A binder for this site on a cyclase from Actinomycetota had to cover a ridge of proline, valine, leucine and phenylalanine side chains while accommodating the arginines and aspartates around it. Burying such a ridge is generally favorable, but burying the neighboring charges without partners is costly.

Target sequence: MAETATETITIDASPDEVWNVAVDLEKYPEWARDIKDVTIHATDSDGRPSEVEFRASALGRSTHYTLQYRYGDEPRQLGWSMIRGDIQRSIDGAFTFVPTADGKTEVRYDLAIDLVVPLPGFVKRRAEVRILNTVRELKVRAEA

Starting minibinder, 64 residues: PSPKAQKLMRLLRQFHIAHEKGDKARMKKAADALVENNFKESEFTEEEAEAIVNLALRLFYGMN

Here is the predicted structure of the unmutated complex.
């Protein structure tokens, strides 16, 4: 069964500034705390990264995962899904960027998760808190 | 990390590997072990708990 999480914050930067940070995937290691390497495997017909591999670090061990990216124009949306072989797991996420009346940016972070693993309860709870912090890292970078 | 933290992380990785291979028997074995061990937050330091959560986020949530 899929579960969803949604978080919204206002970022004190113009929509173009926030968008440019969010889509510059190769620079994520500079601000997304756990991301160490980014490798672009494919681009879409507009030349934008569409298949991107990340290396993240936890407890001295690296984890690799590959996301397929989609780009939306109205509203501005950066969406992704995890690429996998023949495994029944579906994880989708998106940043949606909406201009505010005062020239700032409202960012919604959506994550749809289909978990097949029986995680301990505290792991689920802490993961939800950590998901909220991802949008805060974007805010810090975009306002710098 | 403590033996309990190492064990939990090993079970998560075993489930993930089995899931990627479509190995239903090994998935069930790892899942049953996760349930039977009944890992509780109090068994771990804050550092250990965060490491376990970060691993779960990468393996099962696709954090970005």
């Amino acid at each position: 069964m899929a579960e969803t999480a949604t978080e919204t914050i206002t970022i004190d930067a113009s929509p173009d500034e926030v968008w440019n940070v969010a889509v510059d995937l190769e620079k994520y290691p500079e601000w997304a705390r756990d991301i160490k390497d980014v490798t672009i495997h494919a681009t879409d017909s507009d030349g934008r990264p569409s298949e991107v591999e990340f290396r993240a670090s936890a407890l001295g061990r690296s984890t690799h995962y590959t996301l397929q990216y989609r780009y939306g124009d109205e509203p501005r949306q950066l969406g992704w899904s995890m690429i996998r072989g023949d495994i029944q797991r579906s994880i989708d996420g998106a940043f949606t960027f909406v201009p505010t009346a005062d020239g700032k940016t409202e960012v919604r972070y959506d994550l749809a998760i289909d978990l097949v693993v029986p995680l301990p309860g505290f792991v689920k709870r802490r993961a939800e808190v950590r998901i909220l912090n991802t949008v805060r890292e974007l805010k810090v970078r975009a306002e710098a | 990390p403590s033996p309990k933290a190492q064990k939990l992380m090993r079970l998560l990785r075993q489930f993930h590997i089995a899931h990627e291979k479509g190995d239903k028997a090994r998935m069930k074995k790892a899942a049953d072990a996760l349930v039977e061990n009944n890992f509780k937050e109090s068994e771990f330091t804050e550092e250990e708990a965060e490491a376990i959560v970060n691993l779960a986020l990468r393996l099962f949530y696709g954090m970005n």

In the starting model, the binder's first two helices and the following loop covered much of the target stretch from Val116 to Phe122, and its third helix lay against target Val123, Arg126, Ala127, Arg130 and Ile131. All structures and outcomes described here were computed, and none was confirmed by experiment.

The first trial made K21T in helix 1, where binder Lys21 only grazed target Ile87. Predicted binding was unchanged, and the starting design remained the running best. Threonine found no consistent partner, suggesting that this peripheral position contributed little.

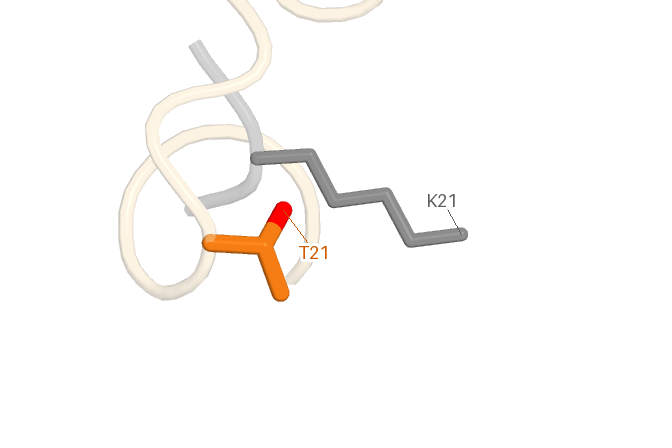
K21T, with the old side chain in gray and the new in orange; target residues, blue in the close-ups, are too distant to appear here. Dashes in these pictures mark polar contacts in a single prediction; the text follows the consensus of the predictions, so the two can differ.

The second trial combined R13W/A51Y. Binder Arg13 had sat near the like charge of target Arg61, and binder Ala51 had rested on target Leu59. The pair was expected neither to help nor to hurt and was set aside. Neither aromatic ring engaged the target steadily, so any relief of repulsion may have been offset by lost packing.

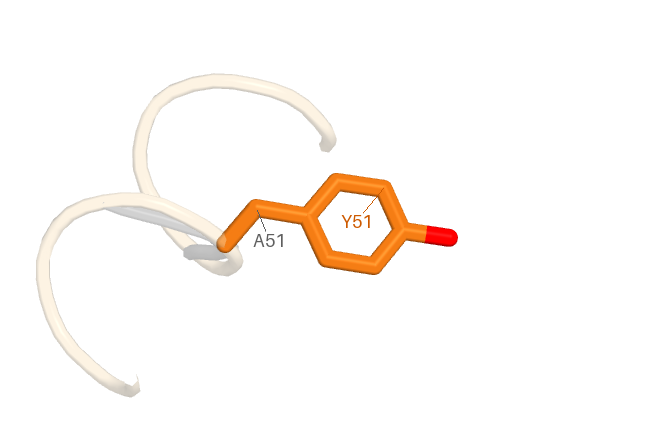
A51Y, with the old binder overlaid on the new pose and no target residue near enough to draw.

R58M replaced a helix 3 arginine that formed a salt bridge with target Asp34 and lay against target Ala56, Thr63 and Tyr65. Predicted binding stayed about the same, and arginine was retained. Methionine kept only the Thr63 contact, which implied that the salt bridge brought little net benefit in this pose.

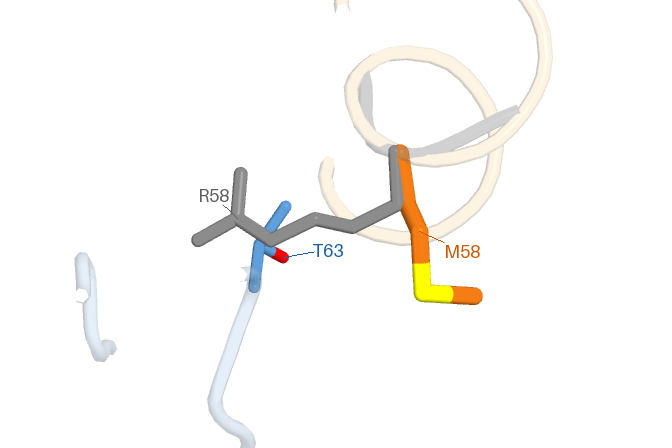
R58M beside target Thr63, with the old binder overlaid on the new pose.

A51E/G62N altered the binder alanine on target Leu59 and a glycine just past helix 3 that brushed target Trp80 and Ile91. With predicted binding unchanged, neither change was kept. Binder Glu51 paired with target Arg61, while binder Asn62 touched target Asp92 and made hydrogen bonds to target Trp80 and Ala112. These added polar contacts may only have repaid the cost of removing water from the groups involved.

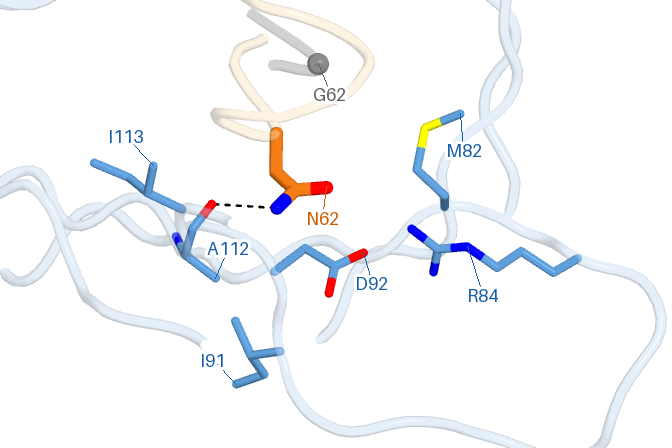
G62N among target Met82, Arg84, Ile91, Asp92, Ala112 and Ile113.

In F44Q/E46D, the binder residues replaced were Phe44, which leaned on target Phe122, and Glu46, which paired with target Arg126. The variant was predicted to bind about as well as the running best and did not replace it. Glutamine still met Phe122 and aspartate preserved the salt bridge, probably explaining the tolerance.

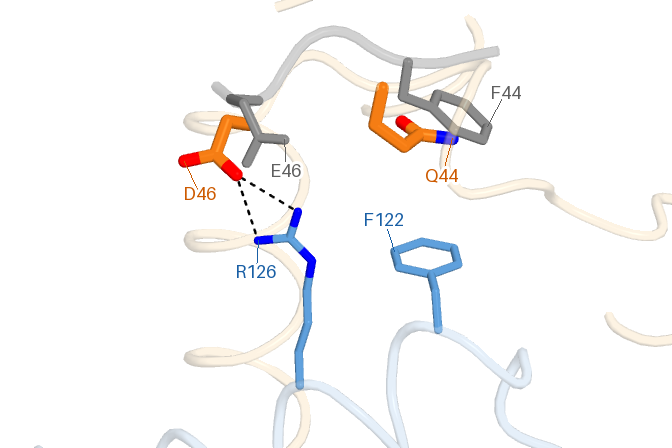
F44Q/E46D with target Phe122 and Arg126.

H19F exchanged a helix 1 histidine that rested against target Arg89. Predicted binding was greatly improved, and this design became the running best. The binder shifted, placing Phe19 on target Asp86 and Ile87. Binder Phe60 also reached Ile87, binder Glu20 formed a salt bridge with target Arg61, and binder Asn64 met target Ala58, although several helix 3 contacts were lost. The nonpolar ring probably suited Ile87 better than histidine did, with part of the benefit arising from the new pose as a whole.

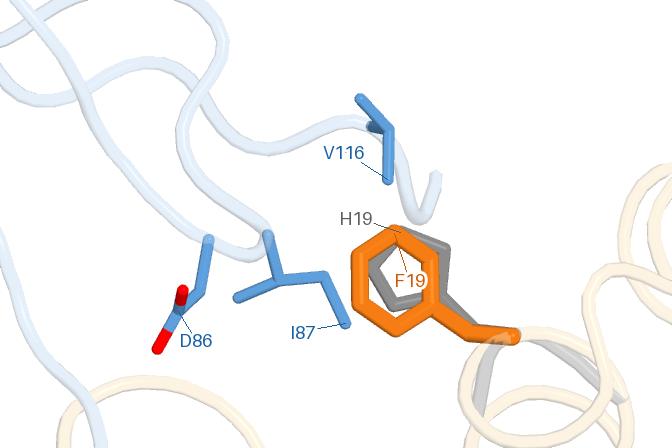
H19F with target Asp86, Ile87 and Val116, the old binder overlaid on the new pose.

The next trial, E46R/R58A, reversed the charge that paired with target Arg126 and shortened a binder arginine that now lay on target Ala58. Predicted binding was much weaker, and the pair was dropped. Binder Arg46 scarcely reached Arg126, and the new alanine met target Thr63 and Tyr65 in a shifted pose that lacked several contacts gained with Phe19. Charge repulsion was a plausible cause, but the effects of the two changes could not be separated.

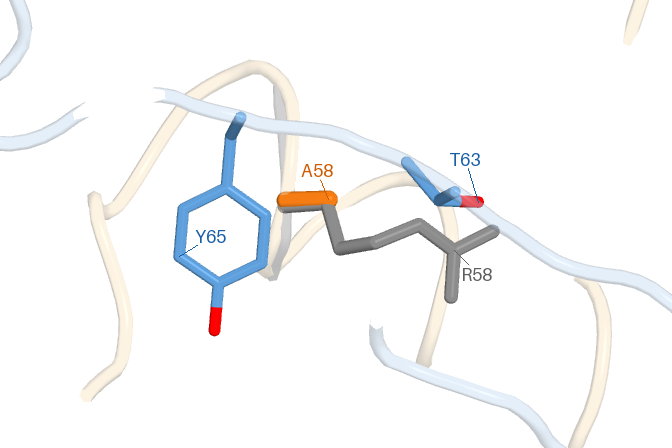
R58A with target Thr63 and Tyr65, the old binder overlaid on the new pose.

F19V put a small, branched side chain in place of the ring on target Asp86 and Ile87. This was expected to hurt considerably. Valine touched target Arg84 instead, and the binder moved, separating its Glu20 from target Arg61, its Phe60 from Ile87 and its Tyr61 from Ile131. Valine was probably too short to support the previous pose.

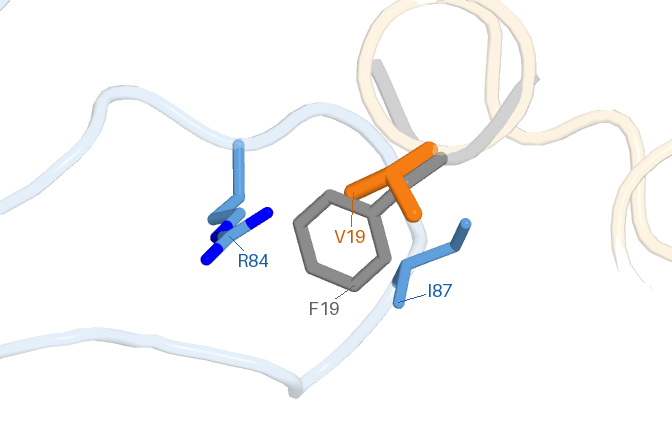
F19V with target Arg84 and Ile87, the old binder overlaid on the new pose.

F19L replaced the same ring, again on target Asp86 and Ile87, with a longer aliphatic group. The design was predicted to bind worse, so Phe19 stayed. Leucine only skimmed target Ile87 and Val116, and the shifted binder again lost the Glu20 salt bridge and the contact between its Phe60 and Ile87. Together with the histidine and valine results, this suggested a need for both nonpolar character and the reach of a broad ring.

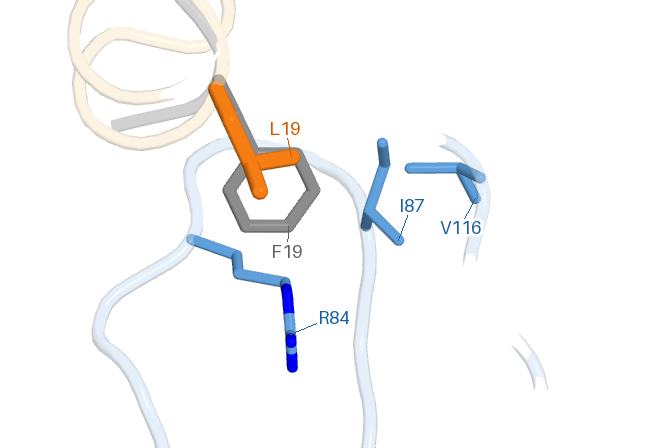
F19L with target Arg84, Ile87 and Val116, the old binder overlaid on the new pose.

G62P acted on the binder's tail, where glycine made only glancing contacts with target Asp34, Ala56, Ser57, Ala58 and Thr63. Predicted binding was reduced, and glycine was kept. Proline lay against target Tyr65, Gln88, Ile91 and Ile113, while binder Asn64 left target Ala58. Its constrained backbone may have steered the tail into a less favorable position despite the new packing.

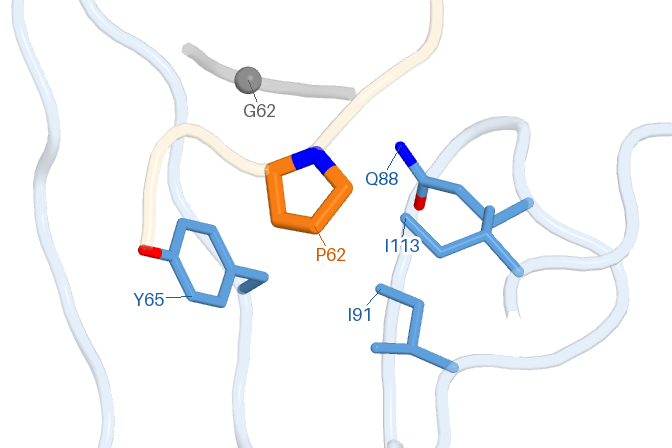
G62P with target Tyr65, Gln88, Ile91 and Ile113, the old binder overlaid on the new pose.

N64D altered the binder's terminal residue, which touched target Ala58 and made backbone hydrogen bonds to target Asp34 and Arg130. Predicted binding was stronger, and the change joined H19F in the running best. Aspartate stayed on Ala58 but sat near the like charge of Asp34, so its contacts did not explain the gain. Longer-range attraction to the site's arginines was one possibility.

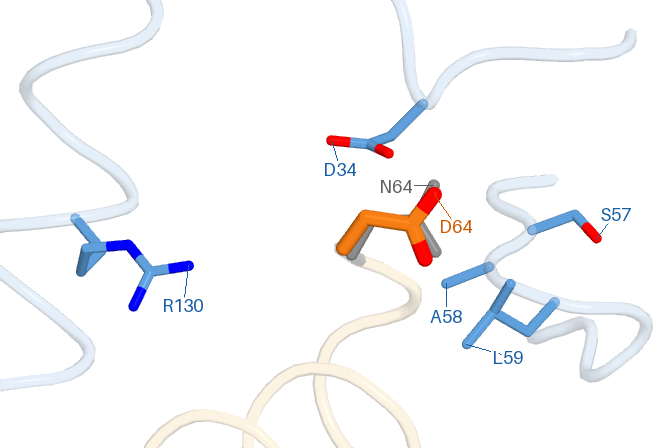
N64D with target Asp34, Ser57, Ala58, Leu59 and Arg130.

A31S added a hydroxyl to a helix 2 alanine resting on target Pro118. It made no appreciable difference to predicted binding and was not carried forward. Serine held the same contact, presumably because it was small enough to fit the same space.

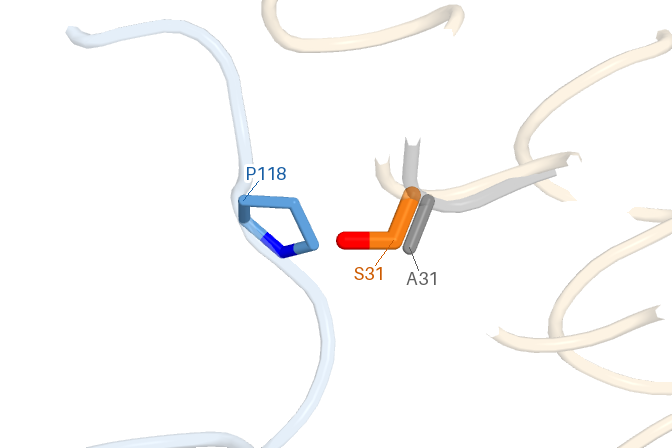
A31S against target Pro118.

F44M revisited the binder loop phenylalanine on target Phe122. Predicted binding was unchanged, leaving the running best in place. Methionine maintained the contact, as glutamine had, and binder Leu8 also reached Phe122. An aromatic ring therefore seemed dispensable at binder position 44.

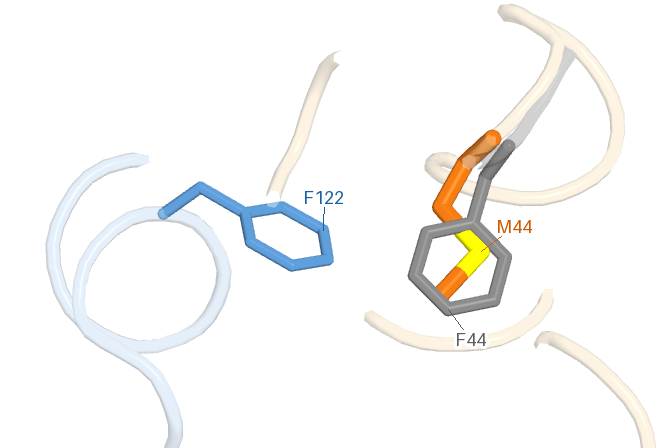
M44 from the F44M change against target Phe122.

L57I substituted an isomer for the helix 3 leucine seated on target Ala127, Arg130 and Ile131. Predicted binding was sharply reduced, and leucine was retained. Isoleucine no longer reached Ile131, while binder Phe19 lost target Asp86 and binder Phe60 lost target Ile87. Branching closer to the backbone probably disturbed the fit between the binder and target helices, with effects spreading across the interface.

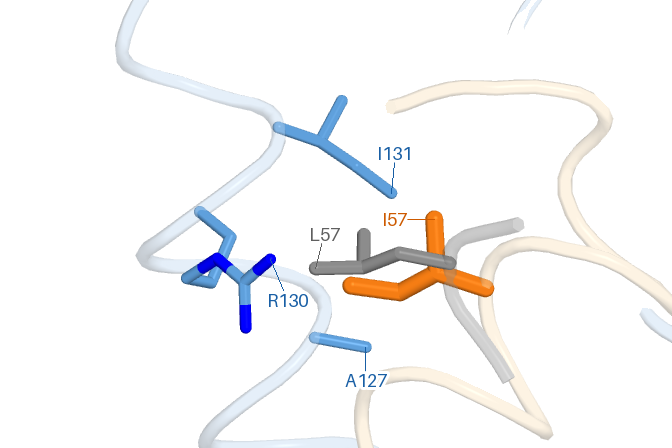
L57I with target Ala127, Arg130 and Ile131.

F60I replaced the helix 3 ring that contacted target Ile87, Leu115, Val117 and Leu119. The variant was predicted to bind far worse and was discarded. Isoleucine touched only target Gln88 and Val117, and binder Phe19 and Asp64 lost target Asp86 and Ala58, respectively. The smaller side chain apparently could not span the gap between Ile87 and the nonpolar ridge.

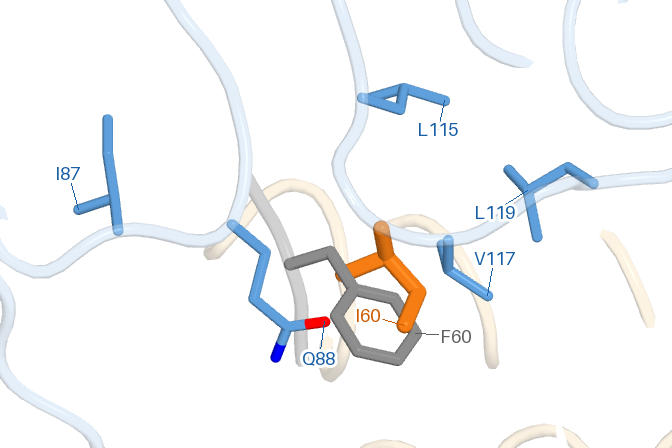
F60I with target Ile87, Gln88, Leu115, Val117 and Leu119.

H16S/L59E changed two binder residues near target Arg61: His16 lay against it and formed a hydrogen bond, whereas Leu59 hardly reached it. The pair was expected to help and entered the running best. Binder Ser16 had no persistent contact, but Glu59 lay along Arg61 in a salt bridge, and binder Gly62 gained a main-chain hydrogen bond with target Ser57. A carboxylate may have been a better partner for the arginine, with serine making room, although neither change was tested alone.

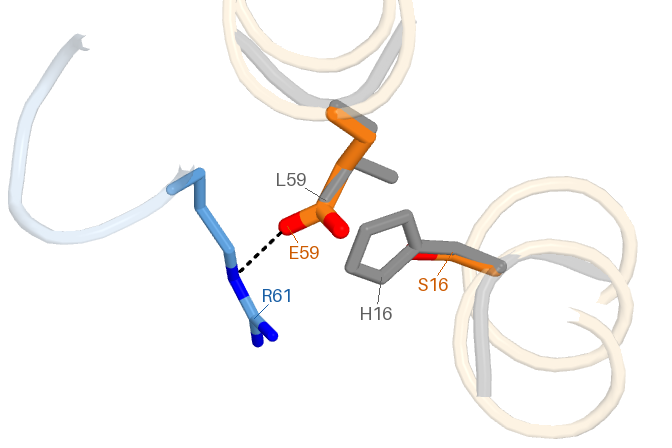
H16S/L59E around target Arg61.

D64W replaced the terminal aspartate, which by then formed a salt bridge with target Arg33, touched target Ala58 and made a backbone hydrogen bond to target Arg130, while remaining near target Asp34. Predicted binding became much weaker, and aspartate was kept. Tryptophan settled instead against target Leu67, Trp80 and Ile131, with a backbone hydrogen bond to target Tyr65. Binder Glu20 lost target Arg61, and binder Ile52 lost target Val123. Accommodating the bulky ring probably cost more than its burial returned.

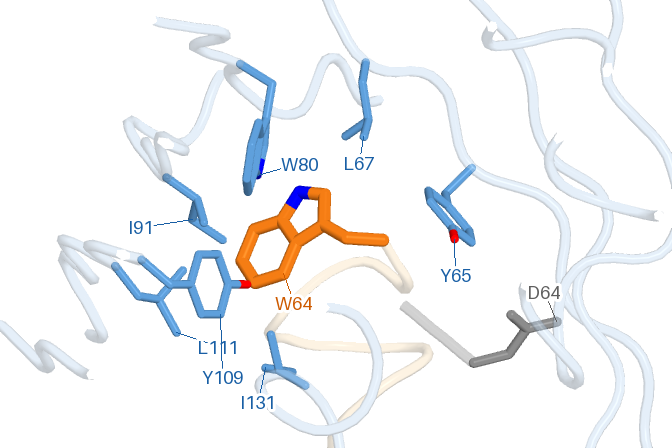
D64W with target Tyr65, Leu67, Trp80, Ile131 and their neighbors, the old binder overlaid on the new pose.

The best design overall carried H16S/H19F/L59E/N64D. It was predicted to bind far better than the start, and its interface was modelled with confidence.

Final sequence: PSPKAQKLMRLLRQFSIAFEKGDKARMKKAADALVENNFKESEFTEEEAEAIVNLALREFYGMD

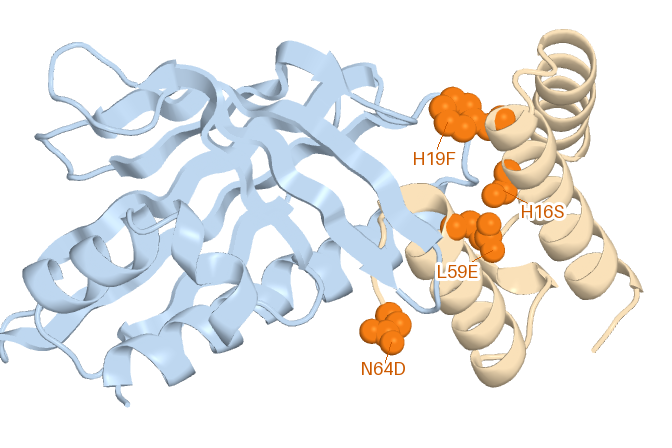
The final complex, with the target in pale blue, the binder in pale orange and the side chains that differ from the start as orange spheres.

Taken together, the predictions favored a closely fitted nonpolar core: binder Phe19 on target Asp86, Ile87 and Val116, binder Phe60 between target Ile87 and the ridge, and binder Leu57 reaching target Ile131. Binder Phe15, Val53 and Tyr61 extended this core but were never varied. Around it, the preferred design placed acidic residues against target arginines, with Glu20 and Glu59 at Arg61, Asp64 at Arg33, and Glu41 and Glu46 at Arg126. Binder positions 21, 31, 44 and 51 tolerated the substitutions tried. The predictions argued against aliphatic replacements for binder Phe19 or Phe60, isoleucine at 57, proline at 62, tryptophan at 64, and charge reversal at 46 combined with truncation at 58. They favored side chains shaped to the core and charges matched to its rim over hydrophobicity or added contacts alone.